# Edits to a minibinder against an AraC family transcriptional regulator

The target is an AraC family transcriptional regulator from *Fimbriimonas ginsengisoli*, or possibly one domain of it.

Target sequence: MNVLDRMIGAHYEGMKQILDRCEGLTEVQLDRPVSGYYDPLAWMSQHQTLRSLLRHTTGASDAPVNEQTVQLFRASLDKSYQELRETIATYEREKMWDMTFVDADCDPPMVFSYGGWIGHVLVFHNYRRIACMMALAQLGVSGLKYFDPIDFQG

Starting binder sequence: MFYSSRRRDEGALRLRARKKSGEDFDEKYERVRRFMRRPQPERYGDIDLAADELTIYVRARPKERDRRRAKRDILDFLEDLGFEVEDED

Modelled complex:
């Protein structure tokens, strides 16, 4: 198990624990803006909410508003974890880390390496997972613990 | 794509709705969410909501042909609930 496997595994386990702590929150609590949070990738950085963080960190970005529930986020997390594991294994096997692709969804379009892309994903997963913890703390949820990759058992 | 840093948000409706009194804010917000959760999401497009101290922030991305109607519907609904509504930008 390499460093990338430990990072995605810790994200998966950490997000499951965060979703457990989201059970019982009201709709207003889920949609409360996170104070002091800045996300250069999100339109609503000044209005970023726990719900929007959960949506993005679990891979449910395209979910319609009426489907953005903790249940959806759990299912999306499981799916995105499996897909990310398979993707990393493929990039390692095929020696793709320094190969490049064009991201036409950017404006302007940009060229990224596959290794840079995975680094981007993993760093933002951790950043936003910590932001979820900050949002929960601001809602009065106590006893939150960071799931550290060093503790990931597999 | 999970984390595109360059995604454009063109054509979005960005509304800020405020109340003067918060005694029923949570109840009113639940009604706003039900209104936005109804089975006609295409009319309003991609929707994001936030709520903070007497204020609701609404982002919607309707198709251009539906934009004026979507804005009117959301404004009317929020105003009927007692919110003062303005464009956020």
């Amino acid at each position: 198990m390499n460093v990338l496997d430990r990072m995605i595994g810790a994200h998966y386990e950490g997000m499951k624990q965060i979703l457990d702590r989201c059970e019982g929150l009201t709709e207003v609590q889920l949609d409360r803006p996170v104070s002091g949070y800045y996300d250069p990738l999100a339109w609503m950085s000044q209005h970023q909410t726990l719900r929007s963080l959960l949506r993005h960190t679990t891979g449910a970005s395209d979910a319609p508003v009426n489907e953005q529930t903790v249940q959806l986020f759990r299912a999306s997390l499981d799916k995105s974890y499996q897909e990310l594991r398979e993707t990393i294994a493929t990039y390692e096997r095929e020696k793709m880390w320094d190969m490049t692709f064009v991201d036409a969804d950017c404006d302007p379009p940009m060229v990224f390496s596959y290794g840079g892309w995975i680094g981007h994903v993993l760093v933002f997963h951790n950043y936003r997972r910590i932001a979820c913890m900050m949002a929960l703390a601001q809602l009065g949820v106590s006893g939150l613990k960071y799931f550290d990759p060093i503790d990931f058992q597999g | 794509m999970f984390y595109s840093s360059r995604r454009r948000d063109e054509g979005a409706l960005r509304l800020r709705a405020r109340k003067k009194s918060g005694e029923d804010f949570d109840e009113k917000y639940e009604r706003v969410r039900r209104f936005m959760r109804r089975p006609q999401p295409e009319r309003y497009g991609d929707i994001d909501l936030a709520a903070d101290e007497l204020t609701i922030y609404v982002r919607a991305r309707p198709k251009e042909r539906d934009r004026r109607r979507a804005k009117r519907d959301i404004l009317d609904f929020l105003e009927d609930l007692g919110f003062e509504v303005e464009d956020e930008d």

All structures and outcomes here are computed predictions, with no experimental confirmation.

## Y29P and D48L

Judged against the incumbent, initially the starting design, the Y29P/D48L mutant has a looser predicted hold on the target. Binder Tyr29, in the first helix, lies against target Glu27 and Val28 and hydrogen-bonds to Asp31, while binder Asp48 forms a salt bridge with target Arg55. Proline may distort the helix and leucine cannot pair with a charge, so either could explain the mutant's uncertain placement.

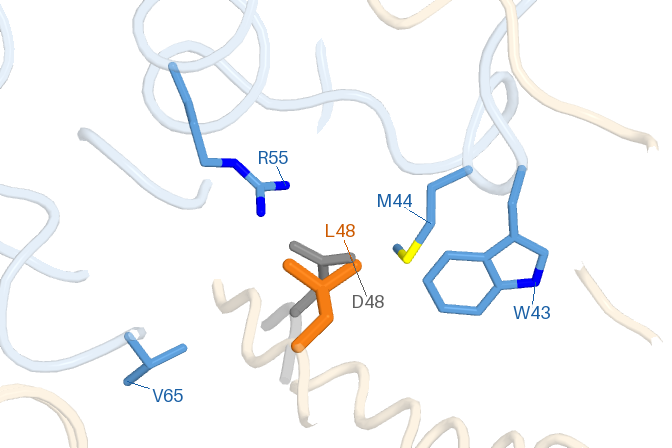
D48L overlaid on the earlier pose near target Trp43, Met44, Arg55 and Val65, with the old side chain gray, the new one orange and target residues blue. These views use one predicted model apiece and draw its polar contacts as dashes; the text follows the consensus of the predictions, so the two can differ.

## R33M

The R33M mutant is predicted to perform on par with the incumbent. Binder Arg33 forms salt bridges with target Glu27 and Asp31 but sits near the positive Arg51. Methionine still touches Glu27 while giving up both attraction and repulsion, which may roughly cancel. Arginine stays.

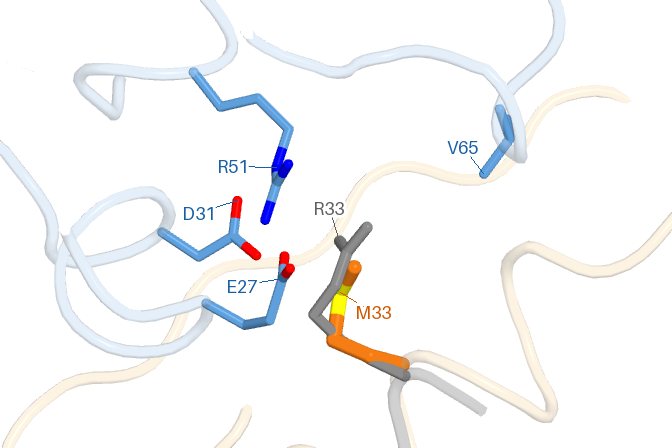
R33M beside target Glu27, Asp31, Arg51 and Val65.

## D9Y and Y29F

The binder bearing D9Y and Y29F underperforms the incumbent in the prediction and has no reliable placement. Binder Asp9 only grazes target Trp43. Phenylalanine keeps the ring of binder Tyr29 but lacks the hydroxyl for bonding to target Asp31, a plausible cause, though D9Y may contribute.

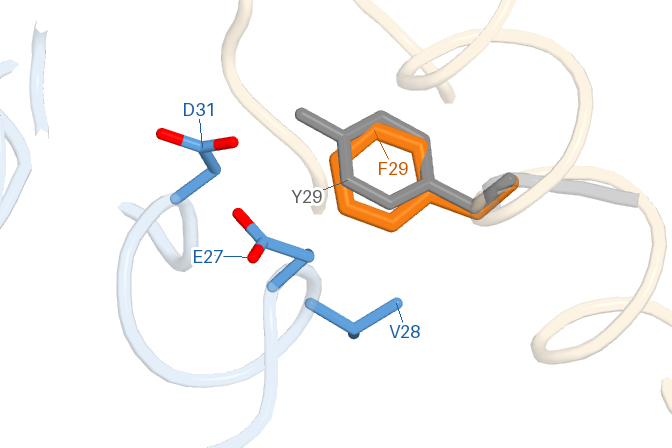
Y29F overlaid on the earlier pose beside target Glu27, Val28 and Asp31.

## F2L

It would seem that F2L leaves predicted affinity about where it was. In the binder's N-terminal loop, Phe2 rests on target Gly59, whereas leucine meets His120 and Phe124. The loop appears able to settle a hydrophobic side chain in more than one place, and the edit is not kept.

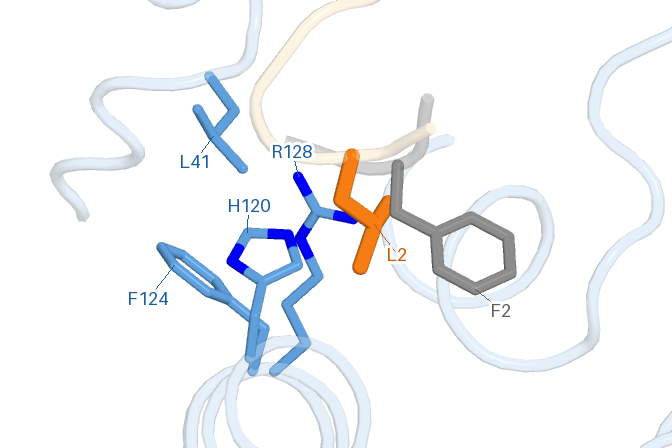
F2L near target Leu41, His120, Phe124 and Arg128, with the old binder overlaid on the new pose.

## Y3N and I47T

Set against the incumbent, the Y3N/I47T mutant is a roughly equivalent binder in the model. Binder Tyr3 contacts target Leu41 and Arg128, and binder Ile47 contacts target Val65. The smaller, polar replacements only skim the surface, suggesting that these contacts matter little at this stage. Neither edit is retained.

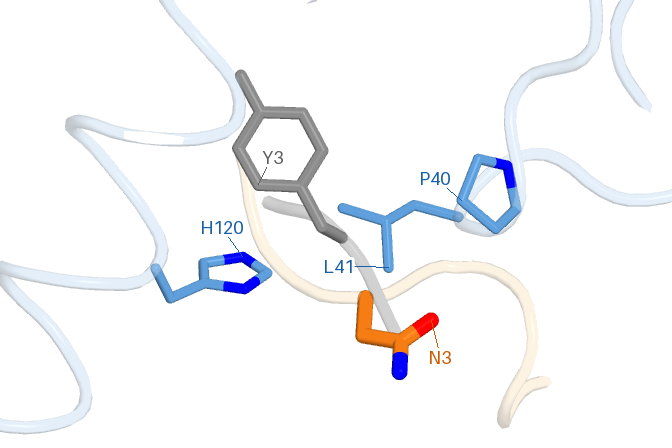
Y3N near target Pro40, Leu41 and His120, with the old binder overlaid on the new pose.

## R14K and A51I

With R14K and A51I, the predicted hold is looser than the incumbent's, and the docking is uncertain. Binder Arg14 has no persistent target contact, but binder Ala51 makes a main-chain hydrogen bond with target Asp31. A bulky, branched isoleucine may obstruct that close approach, although the edits are not separated.

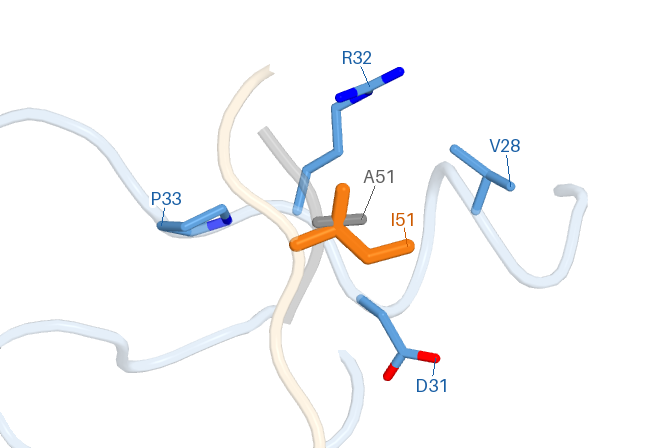
A51I beside target Val28, Asp31, Arg32 and Pro33.

## R59M and E88S

The R59M/E88S mutant is predicted to perform better than the incumbent and replaces it. Binder Arg59, in the third strand, lies against target Trp43 and Met44, and methionine keeps only the Met44 contact. Serine gives up the hydrogen bond from binder Glu88 to target His47. The binder shifts, bringing its Phe25 onto target Val28. An uncharged side chain may suit this hydrophobic patch, but neither edit can be credited alone.

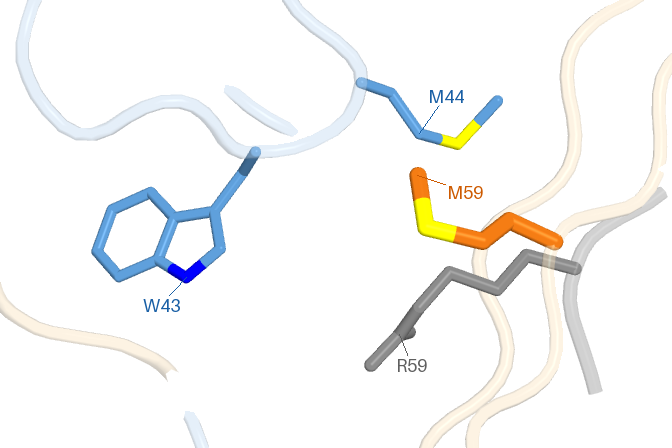
R59M beside target Trp43 and Met44.

## E30L and R33W

The binder bearing E30L and R33W falls far short of the incumbent in the prediction, with no dependable docking. Binder Glu30 touches target Glu27, while binder Arg33 pairs with target Glu27 and Asp31 and hydrogen-bonds to the Val65 backbone. Since methionine is tolerated at position 33 in the starting design, tryptophan's bulk or the accompanying leucine may matter more than the lost charge.

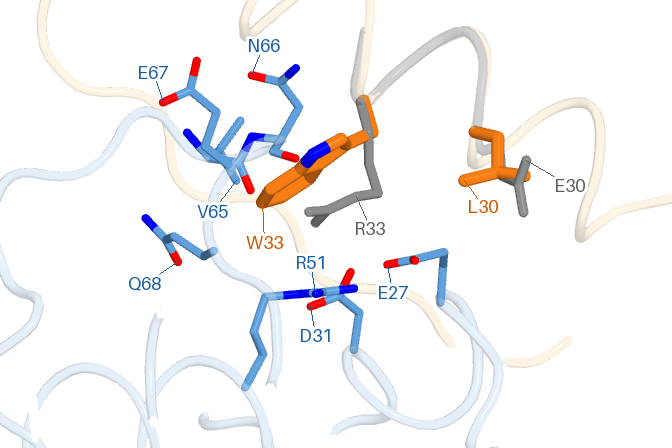
R33W and E30L overlaid on the earlier pose near target Glu27, Asp31, Arg51 and Val65.

## Y3L and R34Y

Together, Y3L and R34Y appear to leave predicted affinity lower and the placement unresolved. Binder Tyr3 now rests on target Trp117, and binder Arg34 has no lasting target contact. Losing aromatic packing could hurt, but the earlier tolerance of asparagine at position 3 leaves the cause unclear.

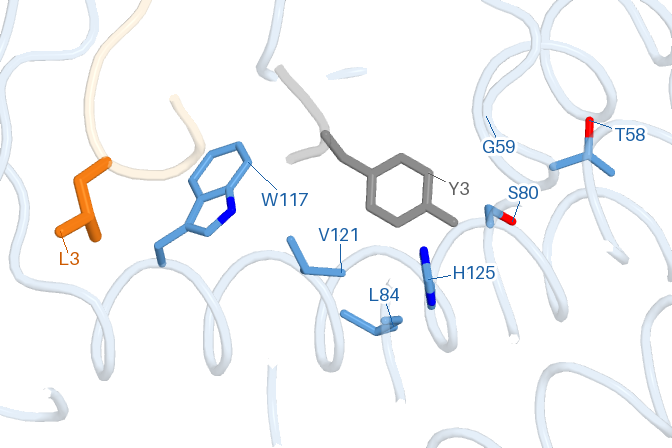
Y3L overlaid on the earlier pose near target Trp117, Val121 and His125.

## R14I

Set against the incumbent, the R14I mutant is a far stronger predicted binder and is carried forward. Neither side chain at this first-strand position steadily touches the target, so direct contact does not explain the gain. Isoleucine favors strands and may steady the fold. As the binder shifts, its Glu30 bonds to the target's Glu27 backbone, its Arg37 takes over the Glu27 salt bridge from Arg33, and its Asp46 meets target Trp43.

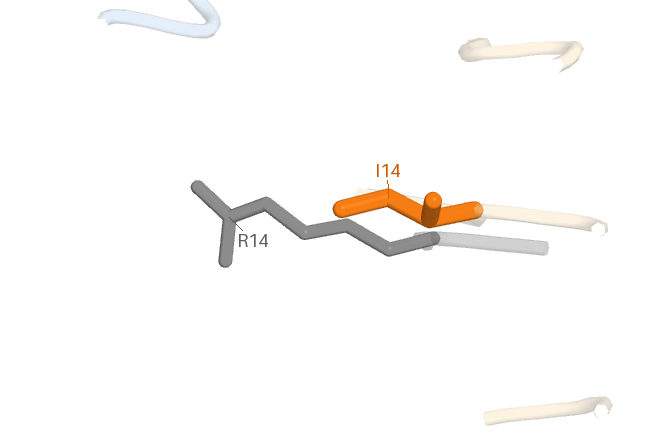
R14I, with no target residue close enough to be drawn.

## F2T and I47V

The F2T/I47V mutant's modelled hold is far looser than the incumbent's. Binder Phe2 now contacts target Leu41 and His120, which threonine fails to engage. The shorter Val47 still reaches target Val65, but binder Met36 no longer does, and the hydrogen bond from binder Asp48 to target Gln68 disappears. Reduced hydrophobic bulk at either site could be responsible.

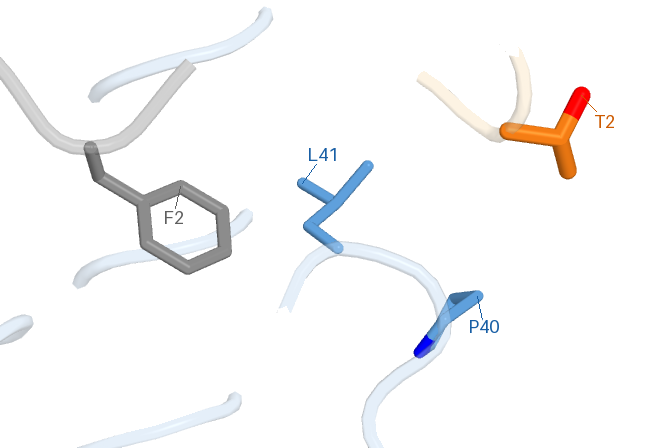
F2T near target Pro40 and Leu41, with the old binder overlaid on the new pose.

## E10R and D48E

The E10R/D48E mutant is predicted to perform far worse than the incumbent and cannot be placed reliably. Binder Asp48 touches target Trp43, pairs with Arg55 and hydrogen-bonds to Gln68. Glutamate preserves its charge with a longer reach, whereas E10R reverses a charge in a binder loop with no regular target contact. The contacts alone do not identify the cause.

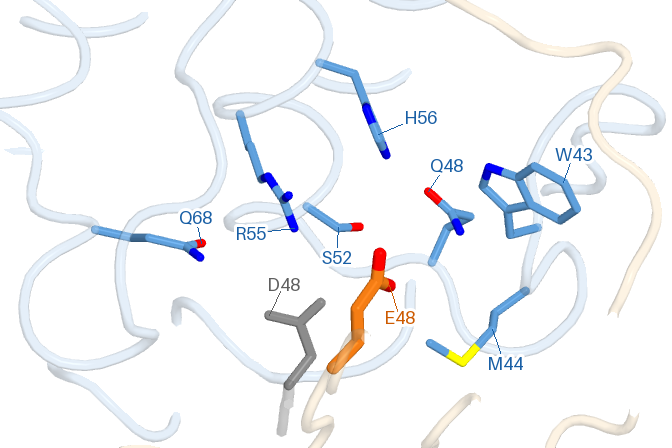
D48E near target Trp43, Ser52, Arg55 and Gln68.

## D48E and E53G

The binder bearing D48E and E53G outperforms the incumbent in the prediction, and both edits are kept. Binder Glu48 retains the salt bridge to target Arg55 and trades the Trp43 and Gln68 contacts for a hydrogen bond to Ser52. Nearby, binder Asp46 also pairs with Arg55, and the binder's Ile47 backbone bonds to target Gln68. Binder position 53 stays off the target, though glycine may relax its loop. Credit cannot be divided, but the result casts suspicion on E10R in the preceding mutant.

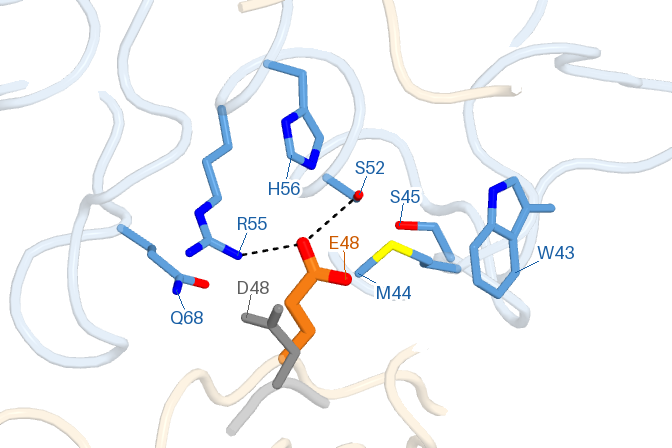
D48E near target Ser52, Arg55, His56 and Gln68.

## Y29R

Y29R would seem to leave predicted affinity far lower, with no well-defined docking. Arginine could in principle pair with target Glu27 or Asp31, but it lacks the flat ring that binder Tyr29 lays against them and Val28. With the proline and phenylalanine mutants, this isolated edit suggests that the site favors both ring and hydroxyl.

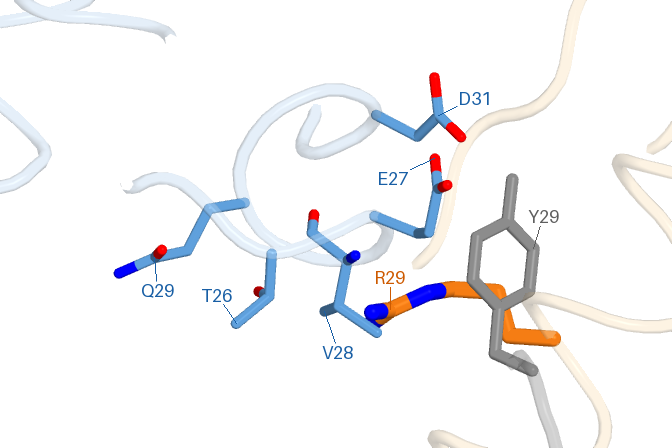
Y29R overlaid on the earlier pose beside target Glu27, Val28 and Asp31.

## R33L and I47V

Set against the incumbent, the R33L/I47V mutant is a far weaker predicted binder. Leucine keeps binder Arg33's contact with target Glu27 but loses the Asp31 salt bridge. Binder Val47 still touches target Val65 but lacks isoleucine's backbone bond to Gln68. The binder shifts and its Met36 leaves Val65, as in the other I47V mutant, which implicates valine without isolating it.

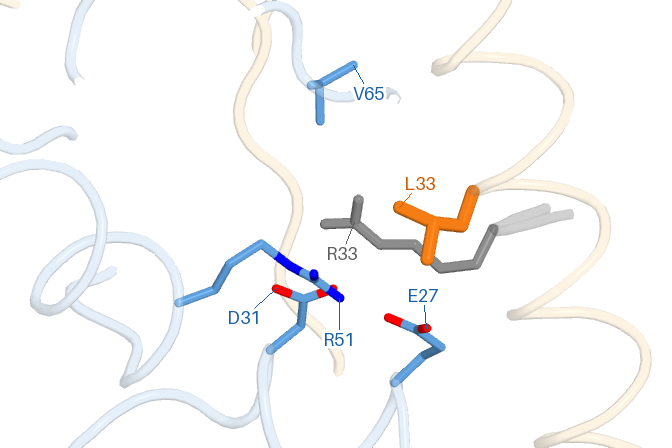
R33L beside target Glu27, Asp31, Arg51 and Val65.

## F25W and D52A

With F25W and D52A, the computed hold is far looser than the incumbent's, and the placement is doubtful. Binder Phe25 just brushes target Val28, and binder Asp52 lies against target Pro33. Tryptophan may crowd the helix, or alanine may remove support for the loop at Pro33.

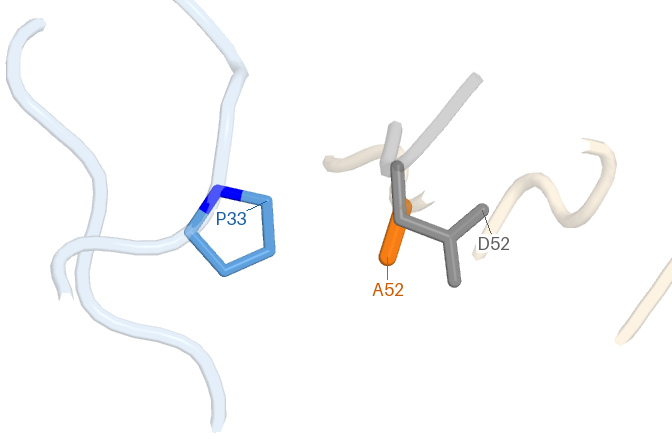
D52A overlaid on the earlier pose beside target Pro33.

## I14R and E48D

The I14R/E48D mutant, which restores two starting residues, is predicted to perform far worse than the incumbent. Binder Ile14 now touches target Gln46, whereas arginine meets Trp43. The shorter binder Asp48 keeps target Arg55 but loses Ser52, and the shifted binder withdraws Met36 and Gln40 from target Val65. The loss agrees with the isolated benefit of R14I, leaving the share of E48D uncertain.

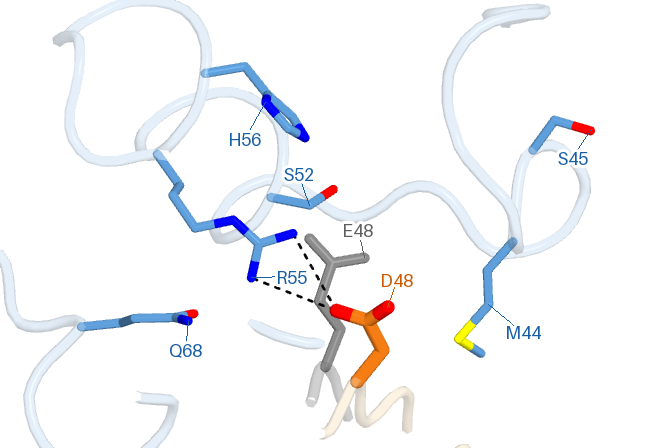
E48D near target Ser52, Arg55, His56 and Gln68.

## The resulting design

The best design carries R14I, D48E, E53G, R59M and E88S. It is predicted to bind far better than the start, with a confidently modelled interface.

Final binder sequence: MFYSSRRRDEGALILRARKKSGEDFDEKYERVRRFMRRPQPERYGDIELAADGLTIYVMARPKERDRRRAKRDILDFLEDLGFEVEDSD

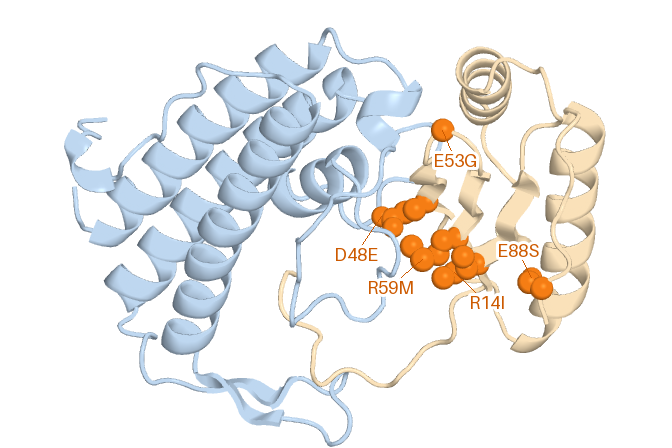
The final complex, with the target pale blue, the binder pale orange and side chains that differ from the start as orange spheres.

## What the target wants from a binder

The predictions favor a binder whose first helix covers target Glu27, Val28 and Asp31, with tyrosine at position 29 supplying a ring and a hydrogen bond. Binder position 33 appears to suit a long, flexible side chain such as arginine. Alongside, a small Ala51 lets the binder's backbone reach target Asp31, and binder Asp52 rests on target Pro33.

Target Arg55 is best met by acidic residues at binder positions 46 and 48, with glutamate at 48 also reaching target Ser52. Target Val65 is covered by binder Met36, Gln40 and Ile47. The clearest single gain comes from isoleucine at binder position 14, probably acting indirectly. Met59, Ser88 and Gly53 are supported only in combination, and the N-terminal loop's contacts vary between designs.

The predictions disfavor replacing binder Tyr29 or restoring Arg14. More tentatively, because these edits come in pairs, they warn against bulk at binder positions 25, 33 and 51, valine at 47, arginine at 10 and loss of the acid at 48 or 52.